Interviewer: The target is a putative glutaredoxin from Peptoniphilus: MIRLYETPLCPDCIEAKKELREKNIPYEDINITETIGNLKEFMKLRDEHPAFDSVKEKGQIGVPAFIKEDGTVAFSVEEL

The starting minibinder is: SKELEEFLERLKKLVVKVEDDDQMEAVMYVAIYILSGRFKISLDEAFELVEEALEEALGEETEKYKRFIRAAEEALRELKSQ

The two are predicted to dock like this:
């Protein structure tokens, strides 16, 4: 199952969740602004996973982020 | 800008629904991160914009959350120094 890191502060996240529902793609939702624990989990992932290197270089938070079952990261539903 | 105004409106709508200090801390950190990163606003200015948004949305209750805004600013200042 895909894990989605997202926040309602980000309109791209809202659109991503809408698109997942329309395509019937199951996912686990991790709202990074729901708890500090979810935020820390996401920030650790950003620090450790090389897929976030470009995002961090651009100064972006990096949501929506899709963690696929094989551990690869996508940043849009189109990449799934 | 219009995109910034829309972001601040989303922030105000979110914070009125927050009932947990833990959640508010996460919201403050991510809000300041987005302001400083995506919108290229200095950390000092991002702090002021977030504080102003809280005052508009929550009024006097903003005072109890100012420590989370300061903590988020300090955390991001430390992160950027790396």
């Amino acid at each position: 199952m895909i894990r989605l890191y997202e926040t309602p502060l980000c309109p791209d996240c809202i659109e991503a969740k809408k698109e997942l529902r329309e395509k019937n793609i199951p996912y686990e939702d991790i709202n990074i602004t729901e708890t500090i624990g979810n935020l820390k989990e996401f920030m650790k992932l950003r620090d450790e996973h090389p897929a976030f290197d470009s995002v961090k270089e651009k100064g972006q938070i990096g949501v929506p982020a899709f963690i696929k079952e094989d551990g690869t990261v996508a940043f849009s539903v189109e990449e799934l | 800008s219009k995109e910034l105004e829309e972001f601040l409106e989303r922030l105000k709508k979110l914070v009125v629904k927050v009932e947990d200090d833990d959640q508010m801390e996460a919201v403050m950190y991510v809000a300041i991160y987005i302001l400083s990163g995506r919108f290229k606003i200095s950390l000092d200015e991002a702090f002021e914009l977030v504080e102003e948004a809280l005052e508009e949305a929550l009024g006097e209750e903003t005072e109890k959350y100012k420590r989370f805004i300061r903590a988020a600013e300090e955390a991001l200042r430390e992160l950027k120094s790396q």

Designer: The structures and binding effects here, however plausible, are computed rather than measured.

Interviewer: Is this binder improved by Gln23→Ile/Ala26→Glu/Ala31→Val?

Designer: It appears not; predicted binding worsens sharply, with no reliable bound structure. In the starting design, Gln23 rests on target Glu34, Ala31 grazes target Leu9, and Ala26 sits against target Thr33, Ile36 and Leu39. Burying a charge in that largely nonpolar patch is a plausible cause, though three edits share the result.

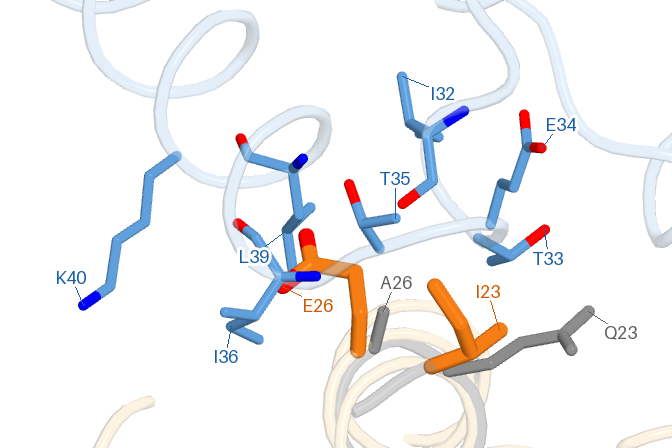
Ala26→Glu and Gln23→Ile overlaid on the earlier pose near target Thr33, Glu34 and Ile36, with old side chains gray, new ones orange and target residues blue. Each close-up shows one of several predicted models, with close polar atoms joined by dashes; a bond that most other predictions lack is treated as absent in the text.

Interviewer: Could Ala26→Val weaken the interaction?

Designer: Yes, it likely does. Valine keeps alanine's three partners, but along the binder's second helix, Asp22 and Glu25 lose target Ile36 and Tyr29 loses target Met43. The extra bulk may shift the helix, at a cost that new contacts elsewhere do not repay.

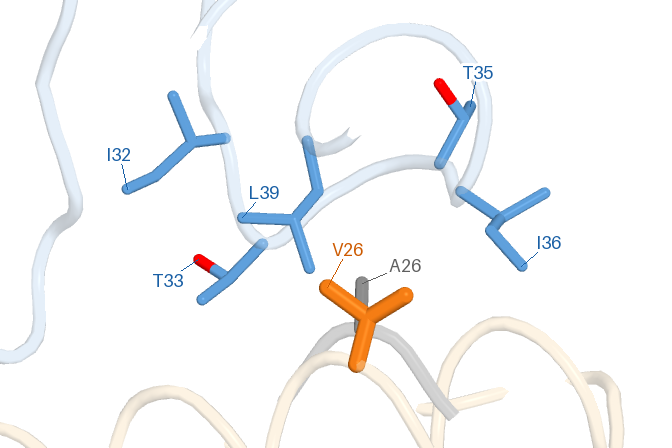
Ala26→Val beside target Thr33, Ile36 and Leu39.

Interviewer: Does Val30→Trp improve affinity?

Designer: No, predicted affinity drops steeply. Val30, one helical turn along, nestles against target Ile32, Thr33 and Leu39. With tryptophan the binder has no dependable placement, suggesting that the rings do not fit.

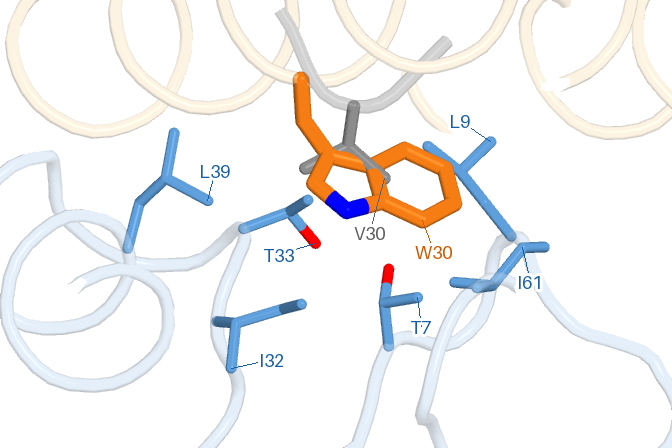
Val30→Trp among target Ile32, Thr33 and Leu39.

Interviewer: What would you anticipate from Arg10→Lys/Leu11→Phe/Ala26→Ile?

Designer: A large predicted decline, with the docking left uncertain. On the binder's first helix, Arg10 hydrogen-bonds to the backbone of target Leu9, which binder Leu11 also touches. Lysine may miss that bond, while the two enlarged side chains may crowd the interface.

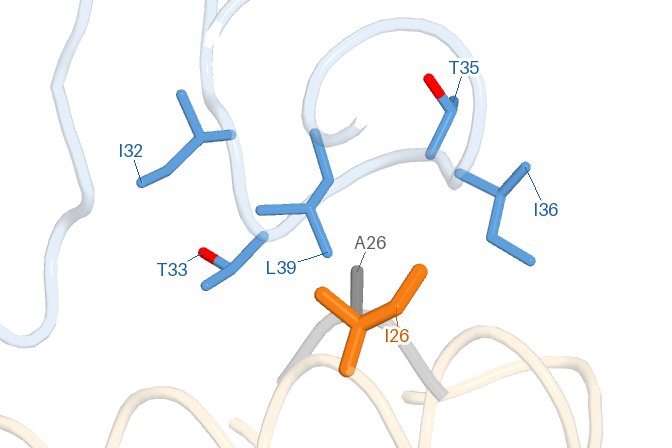
Ala26→Ile beside target Thr33, Ile36 and Leu39.

Interviewer: Is the binder improved by Asp22→Leu/Gln23→Lys/Val27→Ile?

Designer: It appears not; modelled binding worsens. Lys23 gains a salt bridge to target Glu34, and Ile27 still meets target Thr33. However, leucine cannot make Asp22's hydrogen bond to the backbone of target Ile36, and binder Ala26 loses target Thr33. Those losses may outweigh the charge pair.

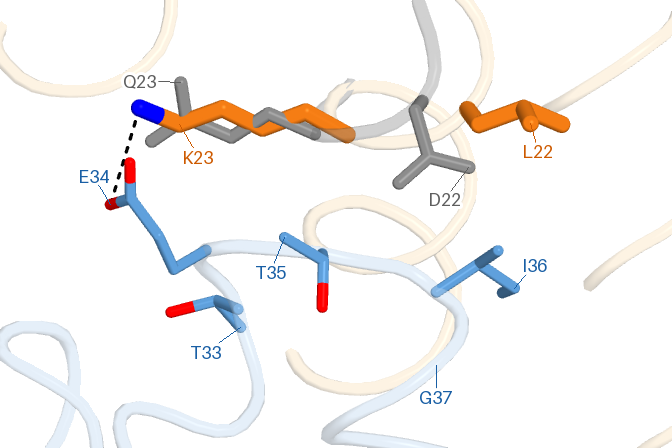
Gln23→Lys and Asp22→Leu near target Glu34 and Ile36.

Interviewer: Could Leu11→Asp/Gln23→Asn/Val30→Thr weaken the interaction?

Designer: Yes, it is predicted to weaken greatly. Asn23 gains a hydrogen bond to the backbone of target Glu34, but Asp11 and Thr30 bring polar groups against target Leu9, probably a poor match for its greasy side chain. Binder Arg10 also loses its hydrogen bond. The starting design remains the incumbent.

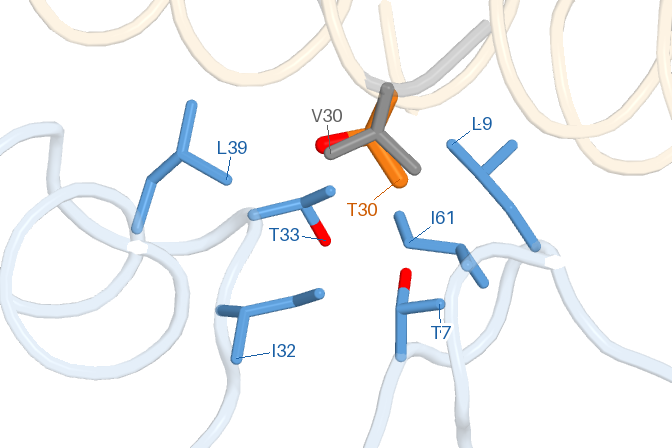
Val30→Thr near target Leu9, Thr33 and Leu39.

Interviewer: Does Asp21→Pro/Ala26→Val/Tyr33→Phe improve affinity?

Designer: Yes, predicted affinity improves, and this variant becomes the incumbent. Without the hydroxyl, Phe33 gives up a hydrogen bond to target Arg46 and lies against nonpolar target Met43 and Ile61. Pro21 makes no lasting contact but may steady the start of the second helix. Val26 keeps alanine's partners and is unfavorable alone, so one or both companion edits presumably make the difference.

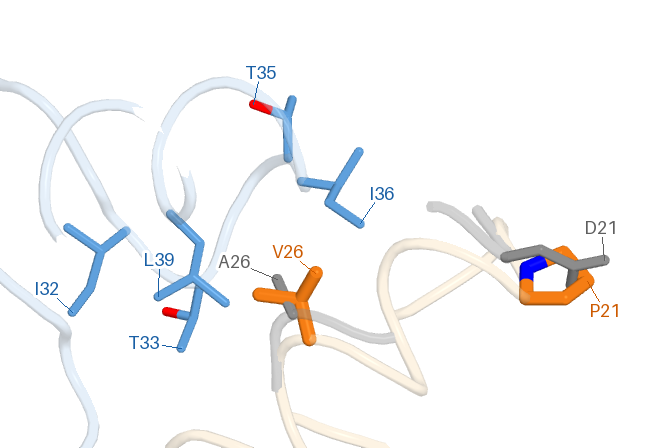
Ala26→Val and Asp21→Pro, with target Thr33, Ile36 and Leu39.

Interviewer: What would you expect from Phe7→Leu/Leu11→Val/Phe33→Ser in this incumbent?

Designer: A steep decline in computed binding. Val11 still reaches target Leu9, but Leu7 only brushes it. Ser33 loses target Met43 and scarcely reaches target Ile61. All three side chains shrink, probably burying less nonpolar surface.

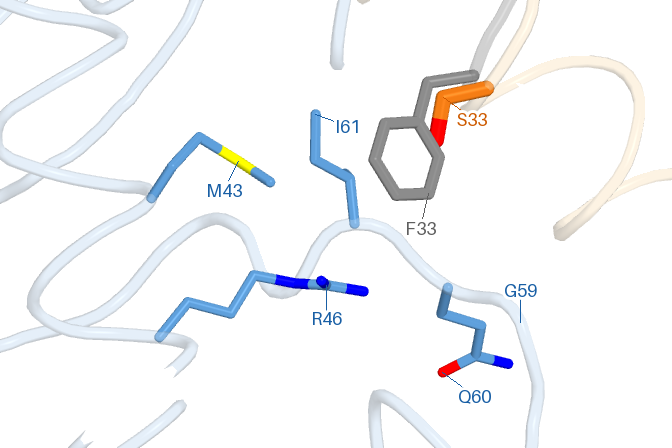
Phe33→Ser near target Met43, Gly59 and Ile61.

Interviewer: Is the binder improved by Val30→His?

Designer: It appears not; predicted binding is far worse, and no convincing complex forms. The incumbent's Val30 touches target Ile32, Thr33 and Ile61, where histidine is probably too large and too polar.

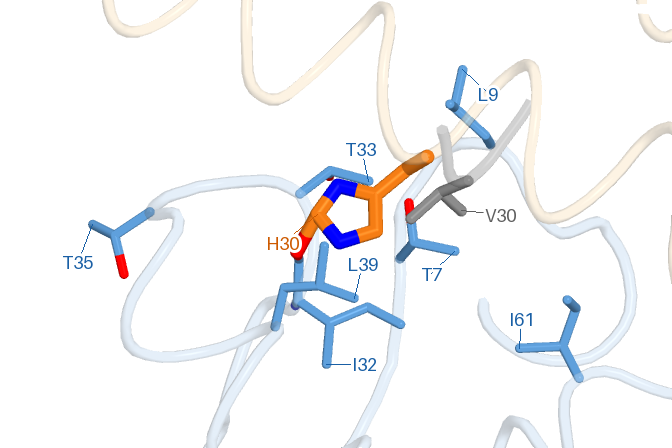
Val30→His among target Ile32, Thr33 and Ile61.

Interviewer: Could Gln23→Tyr/Val27→Leu/Ile34→Tyr weaken the interaction?

Designer: Yes, the expected weakening is severe. Tyr23 loses glutamine's hydrogen bond to the backbone of target Thr33. Leu27 adds contact with target Leu9 and Tyr34 reaches target Cys10, but binder Val30 parts from target Ile61. The bigger side chains may prevent close seating.

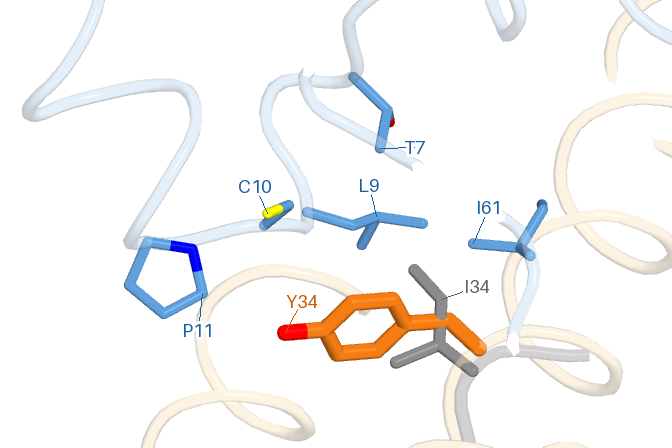
Ile34→Tyr near target Leu9, Cys10 and Ile61.

Interviewer: Does Arg10→Trp/Val26→Ile/Phe33→Lys improve affinity?

Designer: No, computed affinity falls sharply, and the binder's position is unresolved. The edits remove the arginine that bonds to target Leu9, add bulk beside target Ile36 and put a charge by target Met43 and Ile61. Any could contribute.

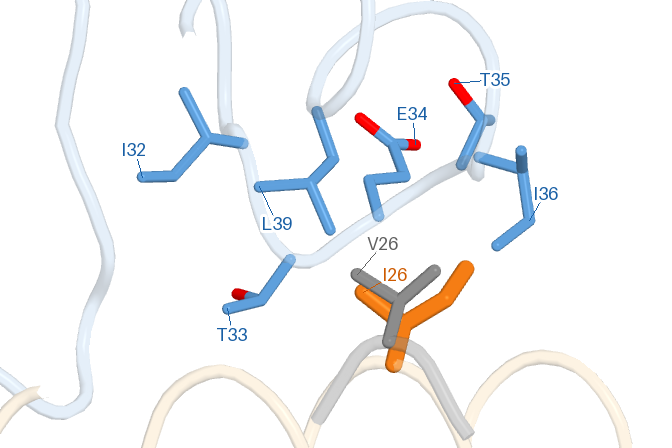
Val26→Ile beside target Thr33, Ile36 and Leu39.

Interviewer: What would you anticipate from Leu11→Asn/Val26→Glu/Arg38→Lys?

Designer: A large predicted decline, without a trustworthy complex. Two nonpolar contacts, at target Leu9 and around target Ile36, receive side chains that prefer water, a likely penalty. Binder Arg38 forms a salt bridge with target Asp12; whether lysine could keep it is unclear.

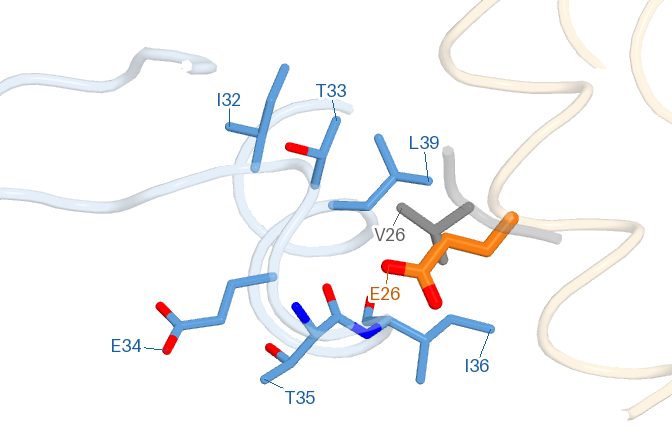
Val26→Glu beside target Thr33, Ile36 and Leu39.

Interviewer: Is the binder improved by Leu14→Gly/Tyr29→Glu/Ala31→Gly?

Designer: It appears not; modelled binding is much worse, with no settled arrangement. Leu14 covers target Pro8 and Leu9, and Tyr29 leans on target Leu39. The edits strip away that packing surface, and two glycines may also loosen the helices.

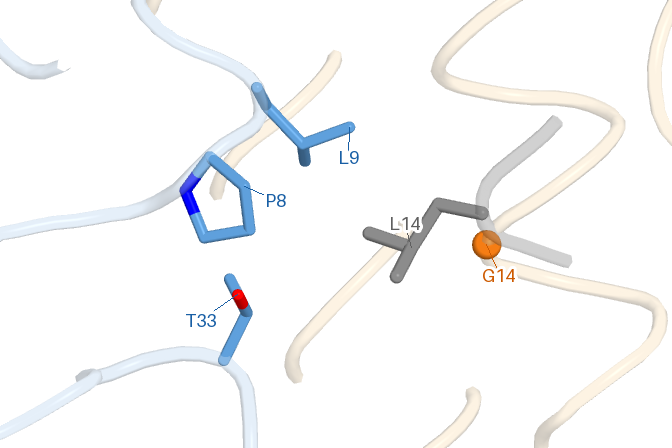
Leu14→Gly near target Pro8, Leu9 and Thr33.

Interviewer: Could Gly37→Leu weaken the interaction?

Designer: Yes, it is predicted to. Where glycine only skims the target, leucine presses on target Gly59 and Ile61. Yet binder Phe7 loses target Leu9, binder Val30 loses target Ile61, and binder Lys40 loses a hydrogen bond to the backbone of target Lys58. Despite other new contacts, filling this space may tilt the binder unfavorably.

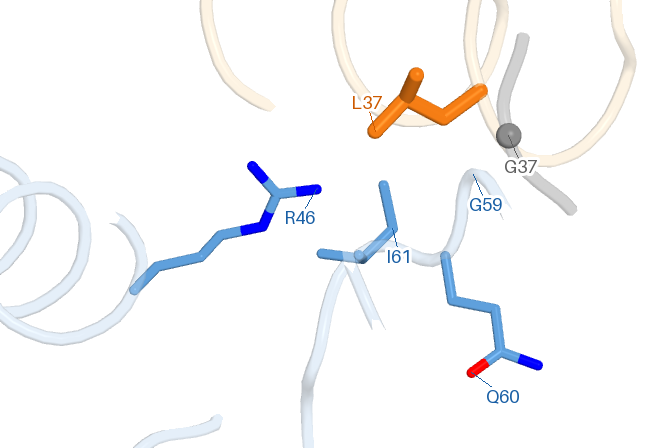
Gly37→Leu near target Gly59, Gln60 and Ile61.

Interviewer: Does Arg10→Leu/Val26→Phe/Ile34→Val improve affinity?

Designer: No, expected affinity drops greatly, with no clear binding mode. Leucine cannot supply Arg10's hydrogen bond, and phenylalanine probably overfills the space by target Thr33, Ile36 and Leu39. Binder Ile34 has only marginal contacts to lose, though the effects cannot be separated.

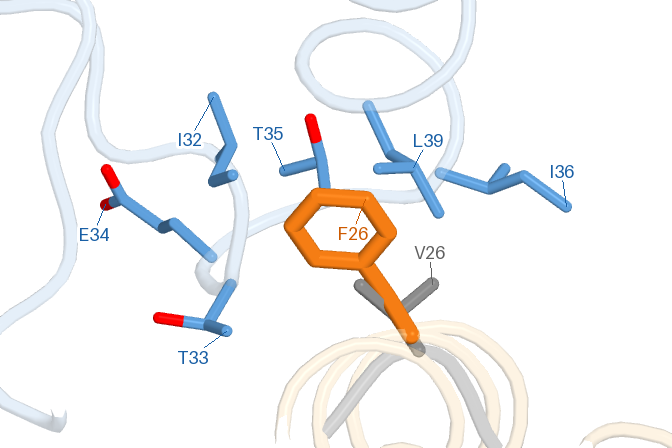
Val26→Phe overlaid on the earlier pose beside target Thr33, Ile36 and Leu39.

Interviewer: What would you expect from Glu51→Arg?

Designer: A predicted improvement, making this the incumbent. Position 51 lies on the binder's third helix, and neither residue there holds a contact with the target. Elsewhere, binder Val30 gains target Leu39 and binder Ile34 settles on target Ile61, while binder Phe33 loses target Met43. The contacts do not explain how this edit helps.

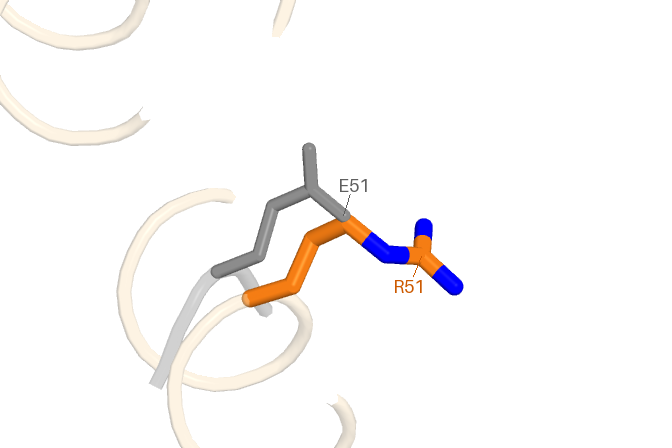
Glu51→Arg, with no target residue close enough to be drawn.

Interviewer: Which design is best overall?

Designer: The one carrying Asp21→Pro/Ala26→Val/Tyr33→Phe/Glu51→Arg, which has a confidently modelled interface and is predicted to bind far better than the start.

Its sequence is: SKELEEFLERLKKLVVKVEDPDQMEVVMYVAIFILSGRFKISLDEAFELVREALEEALGEETEKYKRFIRAAEEALRELKSQ

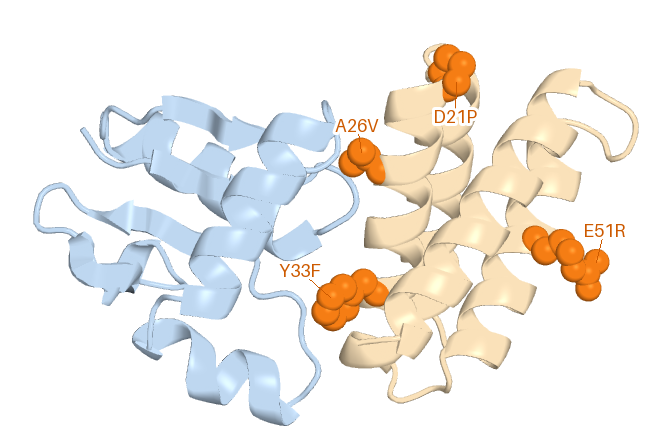
The final complex, with the target pale blue, the binder pale orange and side chains that differ from the start as orange spheres.

Interviewer: What does this target want from a binder?

Designer: The predictions favor a closely fitted nonpolar face on the second helix. Compact residues at binder positions 26 and 30 cover target Ile32, Thr33, Ile36, Leu39 and Ile61, flanked by binder Val27, Tyr29 and Ile34. Valine suits position 30, while at 26 it beats alanine only alongside Pro21 and Phe33. Position 33 appears to want an aromatic ring against target Ile61, and on the first helix, hydrophobic Phe7, Leu11 and Leu14 surround target Leu9.

Polar contacts complete the favored design: binder Arg10 and Gln23 hydrogen-bond to the target backbone at Leu9 and Thr33, and binder Arg38 pairs with target Asp12. Arginine is also preferred to glutamate at binder position 51, away from the interface.

The predictions disfavor large rings at binder position 30 and leucine in place of Gly37. Less certainly, since those edits come in groups, they disfavor charge or anything larger than valine at 26, and smaller or polar replacements on the hydrophobic face. A new contact is worth judging by what it displaces.